Designing a minibinder against ribosomal protein uL16

A methionine on a strand of large ribosomal subunit protein uL16 offers a binder both an oily side chain and a backbone open to hydrogen bonding. The site around it spans neighboring strands and a helical stretch, and the starting design is a helical minibinder of 75 residues. All structures here are computed, and every change in binding is a prediction rather than a measurement.

Target sequence: MLSPKRTKFRKRHKGRTNGRAKGGNEVSFGDFGLQVLEPGWITARQIEAARVAISRAVKKSGKIYIRLFPDKSITKKPAETRMGTGKGAVEGWVAVVKPGRVIFEVEGVDATTAAAAFLRAHHKLPLKTHMISREPVL

Starting binder sequence: MEYEEMIKILEEMLKSSGVKSGLKKLLEALEKYRKKGIFAFLYSLFRIVKKNGPSDQALKKLIEAALEVLEEMQQ

A model of the two together, with the target as the first chain:
Amino acid sequence: MLSPKRTKFRKRHKGRTNGRAKGGNEVSFGDFGLQVLEPGWITARQIEAARVAISRAVKKSGKIYIRLFPDKSITKKPAETRMGTGKGAVEGWVAVVKPGRVIFEVEGVDATTAAAAFLRAHHKLPLKTHMISREPVL
Amino acid sequence: MEYEEMIKILEEMLKSSGVKSGLKKLLEALEKYRKKGIFAFLYSLFRIVKKNGPSDQALKKLIEAALEVLEEMQQ
């Protein structure tokens, strides 16, 4: 076509801020959710620590949903490595988040148990978060 | 200090016979200090909890967890 130089800008720019709310910014699976308020990285270790904290708080009565996967590798060149391999090994993995992303959900527990779970998870995470609830059903 | 005030409120709630009666005071204090991320977070928690009508036993557990976190952060 006449302007084939660029891939369709719309695809990247389209903005997936759809009305689906279920695309990562609202509680979709459980009854209560933990939502980040700022952009950043959450390491796989921090995700696991938060998961363990939530799991302990909800015990066997609750179910936990992890809305993150740490798919971004992080490397750091080791001291003195330039002669050996020429690059550093993978130091770890992170999930990239944007404000509004729901990162954990729980179900099968009451609000106070979910709050206690998220409070302990918040302490393990490097970003500001808040608790949200699924819209109540009458 | 915000941490000490918040810890004192939470401790007083644990000692009272009616933990639910202190929720309003707690939420007002949390809103007052919500500029700090931890207090905004606790505000979001306790707002939801109050709306859901917590039992005293459940609320005590949450308050104990909040105390642990705040005491660690005070360090």

The binder begins by meeting this site with its third and fourth helices. From the third, F41, S44, L45 and I48 cover the area around that methionine, target M131. The fourth runs along the target's helical stretch, from T112 to H123. Each design below is made from, and compared with, the best one so far, called the working design. All mutations are in the binder.

What does I48->N do on the third helix? It is predicted to weaken binding. The isoleucine rests against target F32, M131, I132 and S133, whereas asparagine finds no lasting partner. Binder S44 also loses its hydrogen bond to the target's M131 backbone. A small polar amide is probably a poor cover for this largely oily patch, and I48 stays.

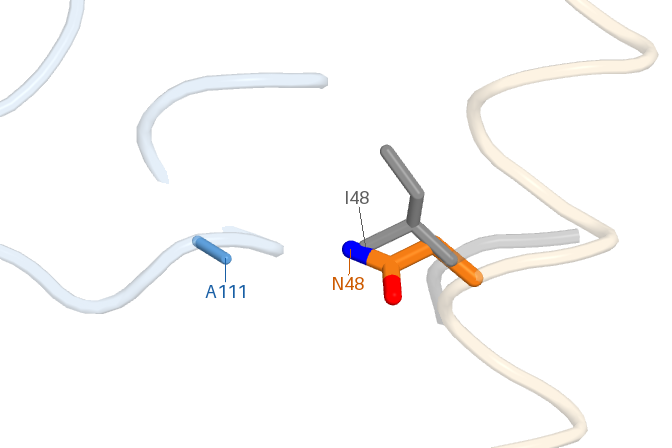
I48->N near target A111, with the old binder laid onto the new pose, the old side chain in gray, the new one in orange and target residues in blue. In every panel, a dashed line is a polar contact in that particular model; the description keeps to bonds found in a majority of the models.

How does F41->K fare, earlier on the same helix? The result is a predicted loss. The phenylalanine ring lies among target L34, F118, L119, H122, T129 and H130. Lysine still reaches L119 and H122 and hydrogen bonds to the T129 backbone, but it leaves L34, F118 and H130, and the backbone bond made by binder S44 disappears. A thin, charged chain seems unable to stand in for the broad ring.

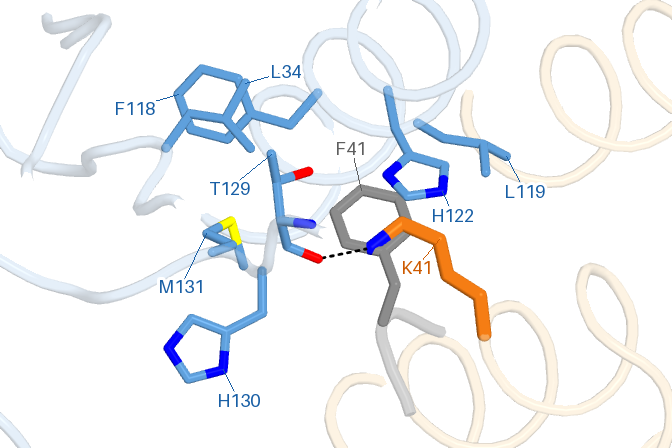
F41->K among target L34, F118, L119, H122, T129 and H130.

What happens with L62->E on the fourth helix? Binding is predicted to weaken sharply. The leucine covers target A115 and A116, but with glutamate the binder cannot be placed reliably, so there are no new contacts to read. Alanines offer a charge no partner, and burying one against them is likely to be costly.

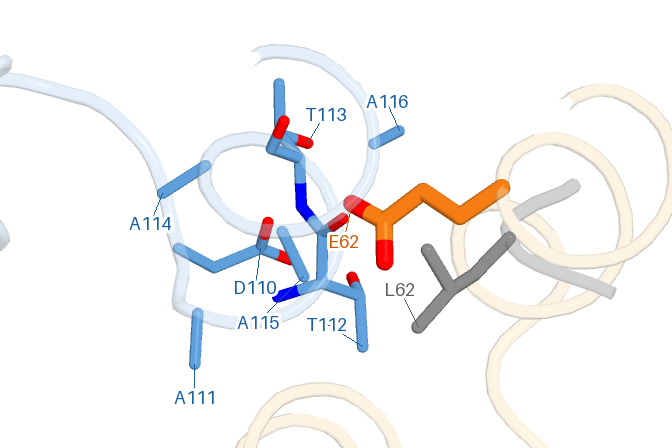
L62->E near target T112, A115 and A116, with the variant laid onto the earlier design's pose.

And L42->R, back on the third helix? This brings a large predicted loss and leaves the binder's placement uncertain. The leucine only grazes target L119, too little contact to explain the result. It may help hold the binder's own helices together, or arginine may be hard to accommodate beside the interface.

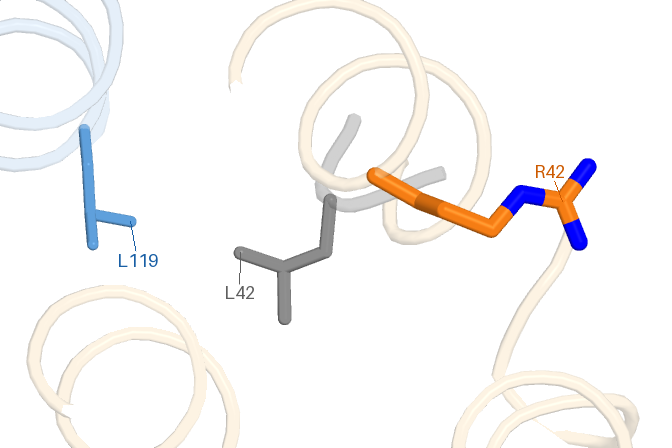
L42->R beside target L119, with the variant laid onto the earlier design's pose.

What about L62->R, which puts a positive charge where glutamate was tried? It too is predicted to weaken binding greatly, with no trustworthy arrangement of the complex. Since charges of both signs fare badly, the likely problem is the loss of a nonpolar surface facing target A115 and A116.

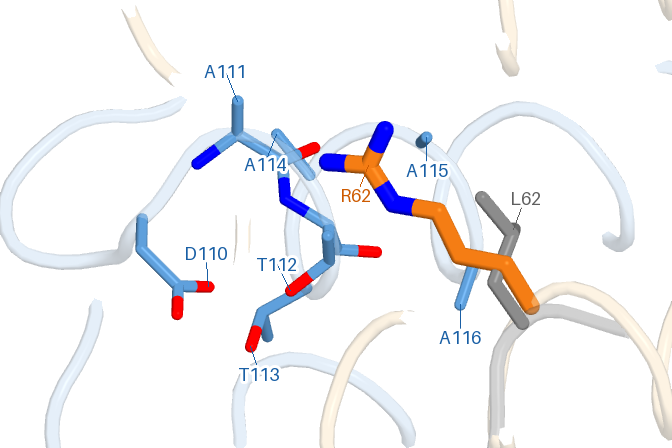
L62->R near target T112, A115 and A116, with the variant laid onto the earlier design's pose.

Does P54->A, in the loop between the third and fourth helices, make a difference? Predicted binding is essentially unchanged. Proline and alanine each just brush target T112, and the stiffness of proline does not appear essential to this turn. With nothing gained, the working design keeps P54.

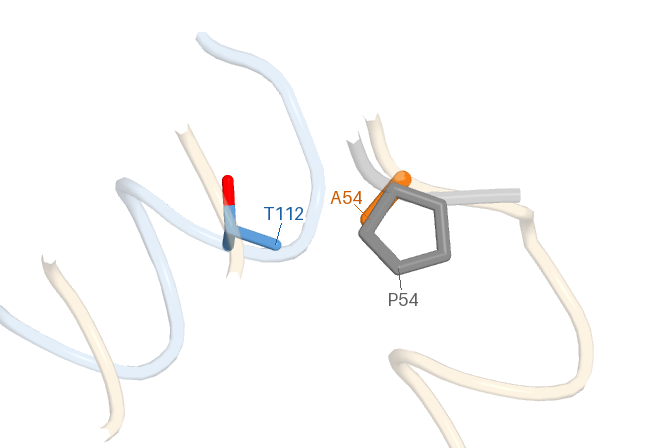
P54->A next to target T112.

What comes of F41->W + L45->V + L62->N? Together they give a large predicted loss, and no dependable binding position emerges. Tryptophan enlarges the ring beside target F118 and H122, valine shortens the side chain that meets target A115, L119 and M131, and asparagine brings a polar group to the target's alanine pair. The last would fit the earlier results at position 62, but no one mutation can be blamed.

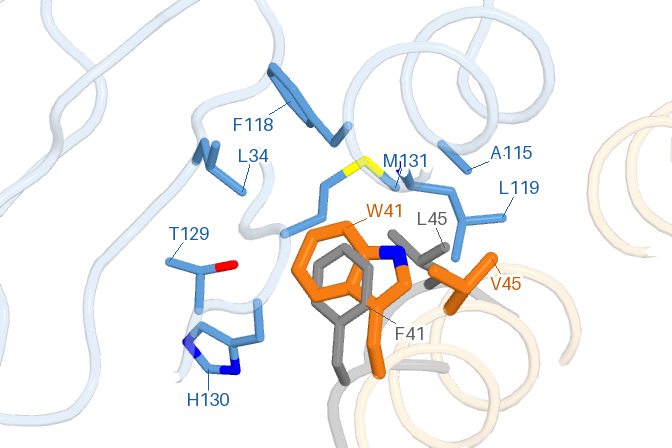
F41->W + L45->V near target L34, A115, F118, L119, H130 and M131.

How does V69->M play out, late in the fourth helix? It is predicted to strengthen binding. Valine touches target L119 and H123, while methionine here holds only L119. Elsewhere, binder F41 leaves target T129 and binder V49 leaves target A111, so the contacts do not account for the gain. The flexible methionine may fit L119 more comfortably, and it generally suits a helix better than valine does. M69 enters the working design.

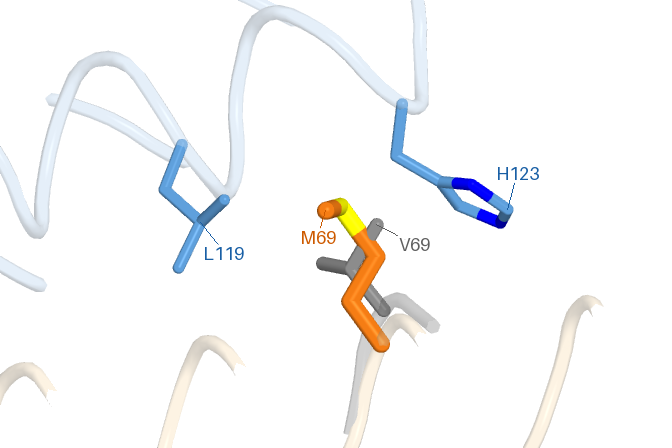
V69->M with target L119 and H123.

Where does L27->I + A58->D + A65->V lead? To a predicted loss. Position 27, on the second helix, stays clear of the target with either residue. On the fourth helix, V65 settles against target L119 and R120, which alanine only skims. D58 keeps the alanine's contact with target T112 but puts a negative charge close to target D110. That repulsion could outweigh the added contact, though the mutations are not tested separately, and none is kept.

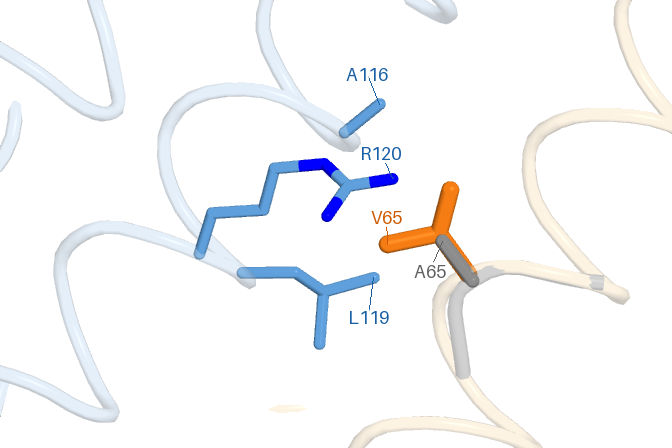
A65->V alongside target A116, L119 and R120.

What is the effect of S44->H, facing the target's strand? Binding is predicted to weaken. Histidine preserves the serine's contact with target H130 and its hydrogen bond to the M131 backbone, and it lies against M131 as well. However, binder I48 loses target F32 and I132. The bulkier ring may be nudging the helix away from that patch, so S44 remains.

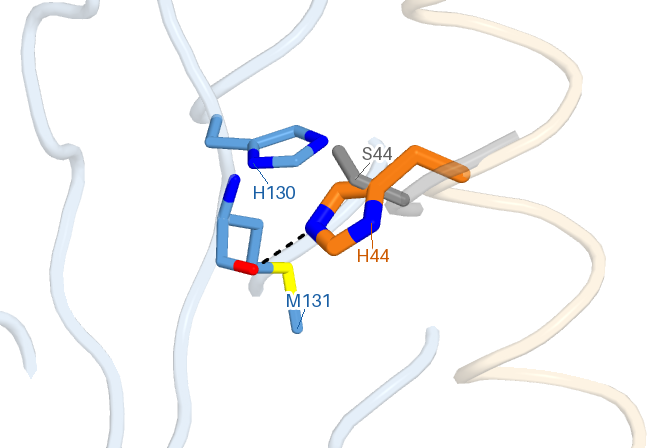
S44->H at target H130 and M131.

What does F41->Y do by adding a hydroxyl to the ring? It produces a large predicted loss, with the binder's position now in doubt. In the working design, the phenylalanine sits against target L119, H122 and H130. The hydroxyl may lack room or a hydrogen bond partner, and a rigid ring cannot bend aside as lysine can. Both substitutions suggest a preference for a well-fitted nonpolar group.

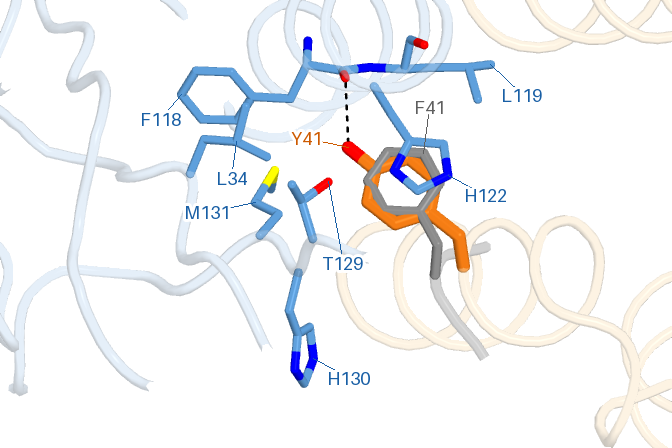
F41->Y among target L34, F118, L119, H122 and H130.

How does the binder respond to F41->M + S44->D + A65->D? The combination is predicted to weaken binding substantially. M41 touches target F118, H122 and H130 but gives up L119. D44 hydrogen bonds to target H130, and the serine's bond to the M131 backbone is gone. D65 forms a salt bridge with target R120. The new polar pairings apparently cannot make up for losing the ring and the backbone bond, although each mutation's share is unknown.

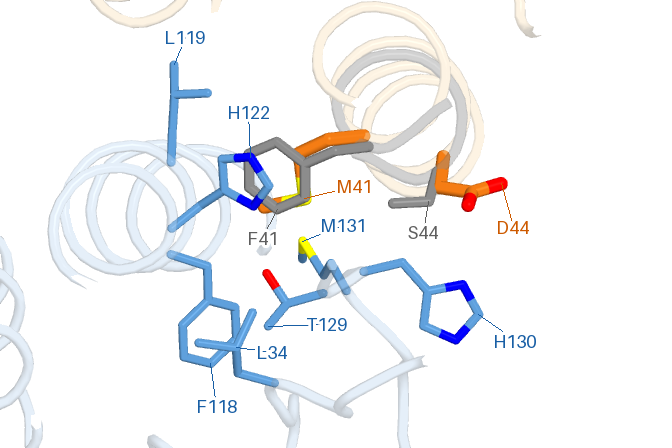
F41->M + S44->D near target F118, L119, H122, H130 and M131.

What follows from L45->A, in the middle of the third helix? A large predicted gain. Leucine spans target A115, L119 and M131, and alanine reaches only M131. Around it, binder F41 now meets target L34, binder L42 meets target L119, and binder K35 makes a backbone hydrogen bond with target K128, while binder L62 lets go of target T112. The leucine may have been propping the surfaces apart, with alanine letting its neighbors settle in. The earlier valine came with other mutations and cannot test this idea. A45 joins the working design.

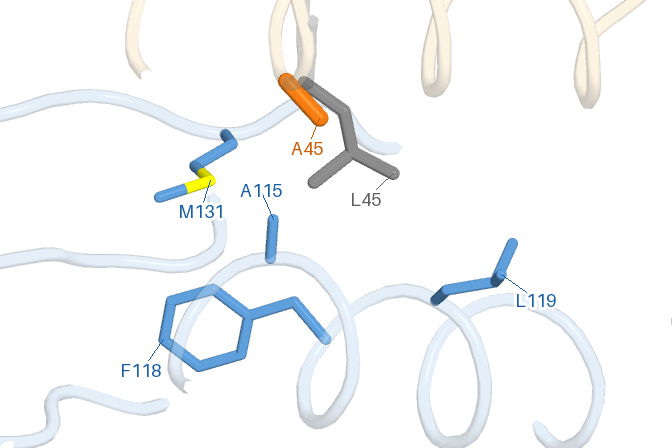
L45->A facing target A115, F118, L119 and M131.

What about K36->I + K51->A + L62->F? This set is predicted to strengthen binding. Loop position 36 has no persistent target contact before or after, and alanine at 51 drops the lysine's faint touch on target V137. F62 covers target A115 and A116 as leucine does, while binder L42 eases off target L119. A broad nonpolar ring plausibly suits the alanines, but removing the lysines could also matter, and the gain cannot be assigned to one mutation. All three are carried forward.

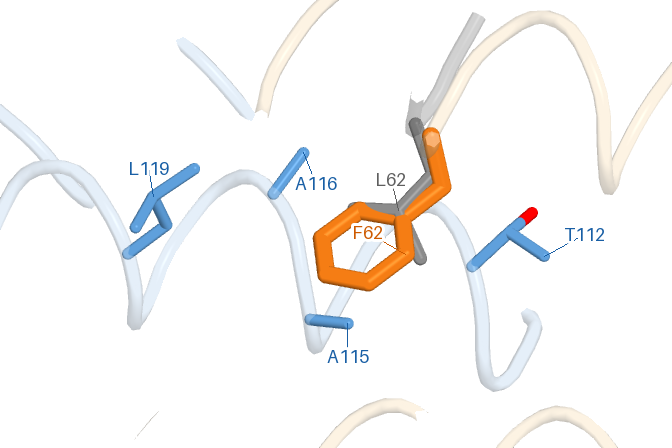
L62->F near target T112, A115, A116 and L119.

Does A66->V on the fourth helix change anything? Predicted binding stays about level. Valine, like alanine, makes only glancing contact with target L119, so its extra bulk seems to find little use. The working design retains A66.

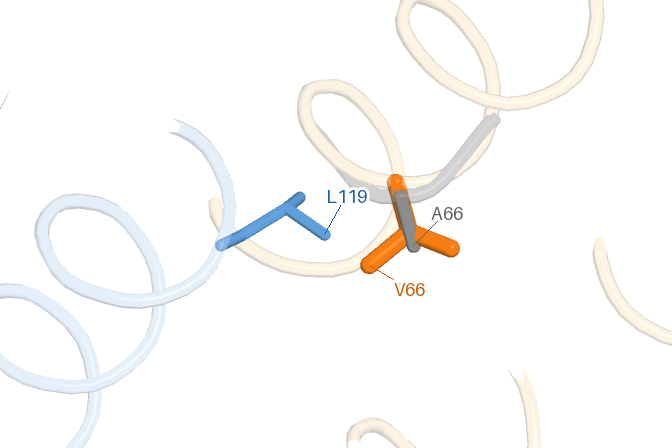
A66->V beside target L119.

How much does E68->Y matter, further along that helix? It makes no appreciable difference to predicted binding. The glutamate's salt bridge with target R120 disappears, and tyrosine forms no stable contact in its place. Binder M69 and E72 lose their hold on R120 too. These pairings probably contribute little, as is common for salt bridges exposed to water. E68 stays, since the swap offers no advantage.

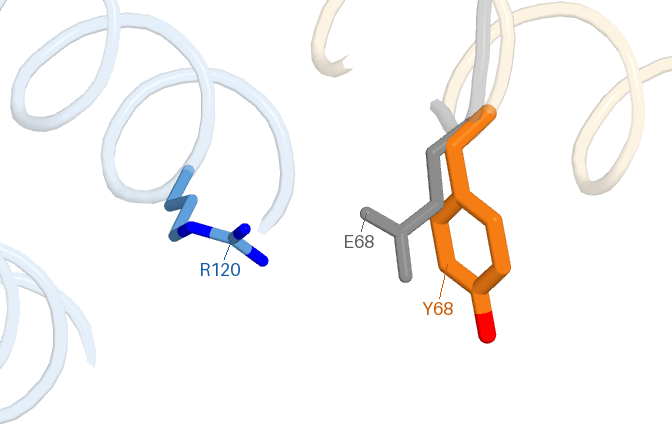
E68->Y near target R120.

What happens with L42->I, which moves a branch of the side chain? Binding is predicted to weaken markedly. Both residues only graze target L119, so the direct contact explains little. Elsewhere, binder F41 gains target M131 and binder M73 gains target H123, but binder S44, V49 and N52 lose close contact with target M131, T112 and F32, respectively. Taken with the arginine result, this suggests that leucine's particular shape helps position the third helix. L42 is kept.

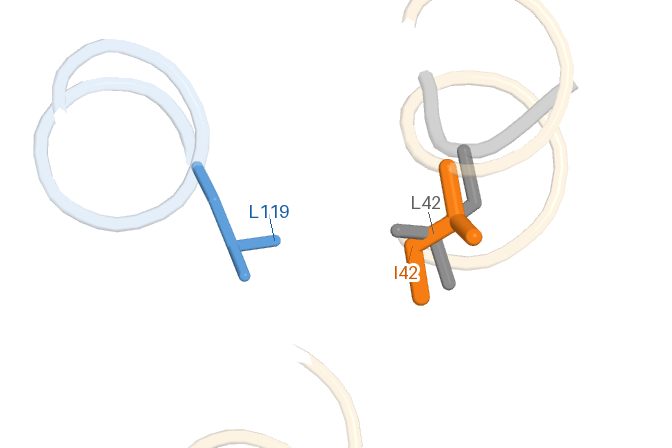
L42->I next to target L119.

The best design overall therefore carries K36->I + L45->A + K51->A + L62->F + V69->M. It shows a large predicted gain over the start, and its interface is modelled with confidence.

Final binder sequence: MEYEEMIKILEEMLKSSGVKSGLKKLLEALEKYRKIGIFAFLYSAFRIVKANGPSDQALKKFIEAALEMLEEMQQ

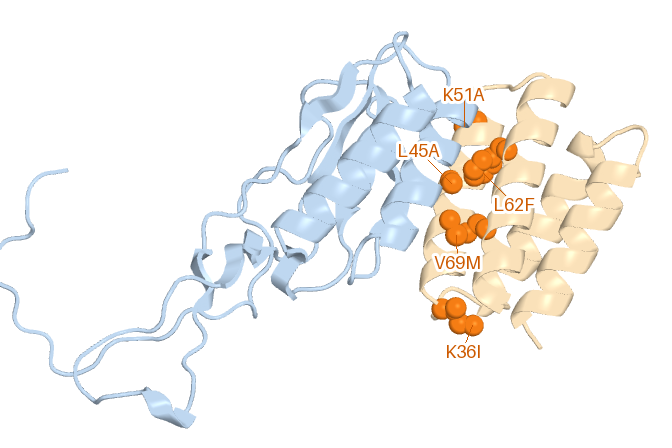
The whole final complex, with the target in pale blue, the binder in pale orange and the side chains that differ from the start as orange spheres.

What does this target want from a binder? The predictions favor a closely fitted, mostly nonpolar face. On the binder's third helix, that means phenylalanine at 41 among target L34, F118, L119 and H122, a small serine at 44 bonded to the target's M131 backbone, and isoleucine at 48 over target F32 and I132. Position 45 does better with alanine than leucine, and 42 favors leucine despite its slight contact. On the fourth helix, the predictions favor leucine or phenylalanine at 62 against target A115 and A116, and methionine at 69 against target L119. Binder positions 54, 66 and 68 tolerate the substitutions tried.

The same predictions argue against charge at 62, lysine or tyrosine at 41, asparagine at 48, arginine or isoleucine at 42, and extra bulk at 44. More tentatively, they discourage an acidic residue at 58, near target D110. Fit appears to count for more here than added contacts or salt bridges to target R120.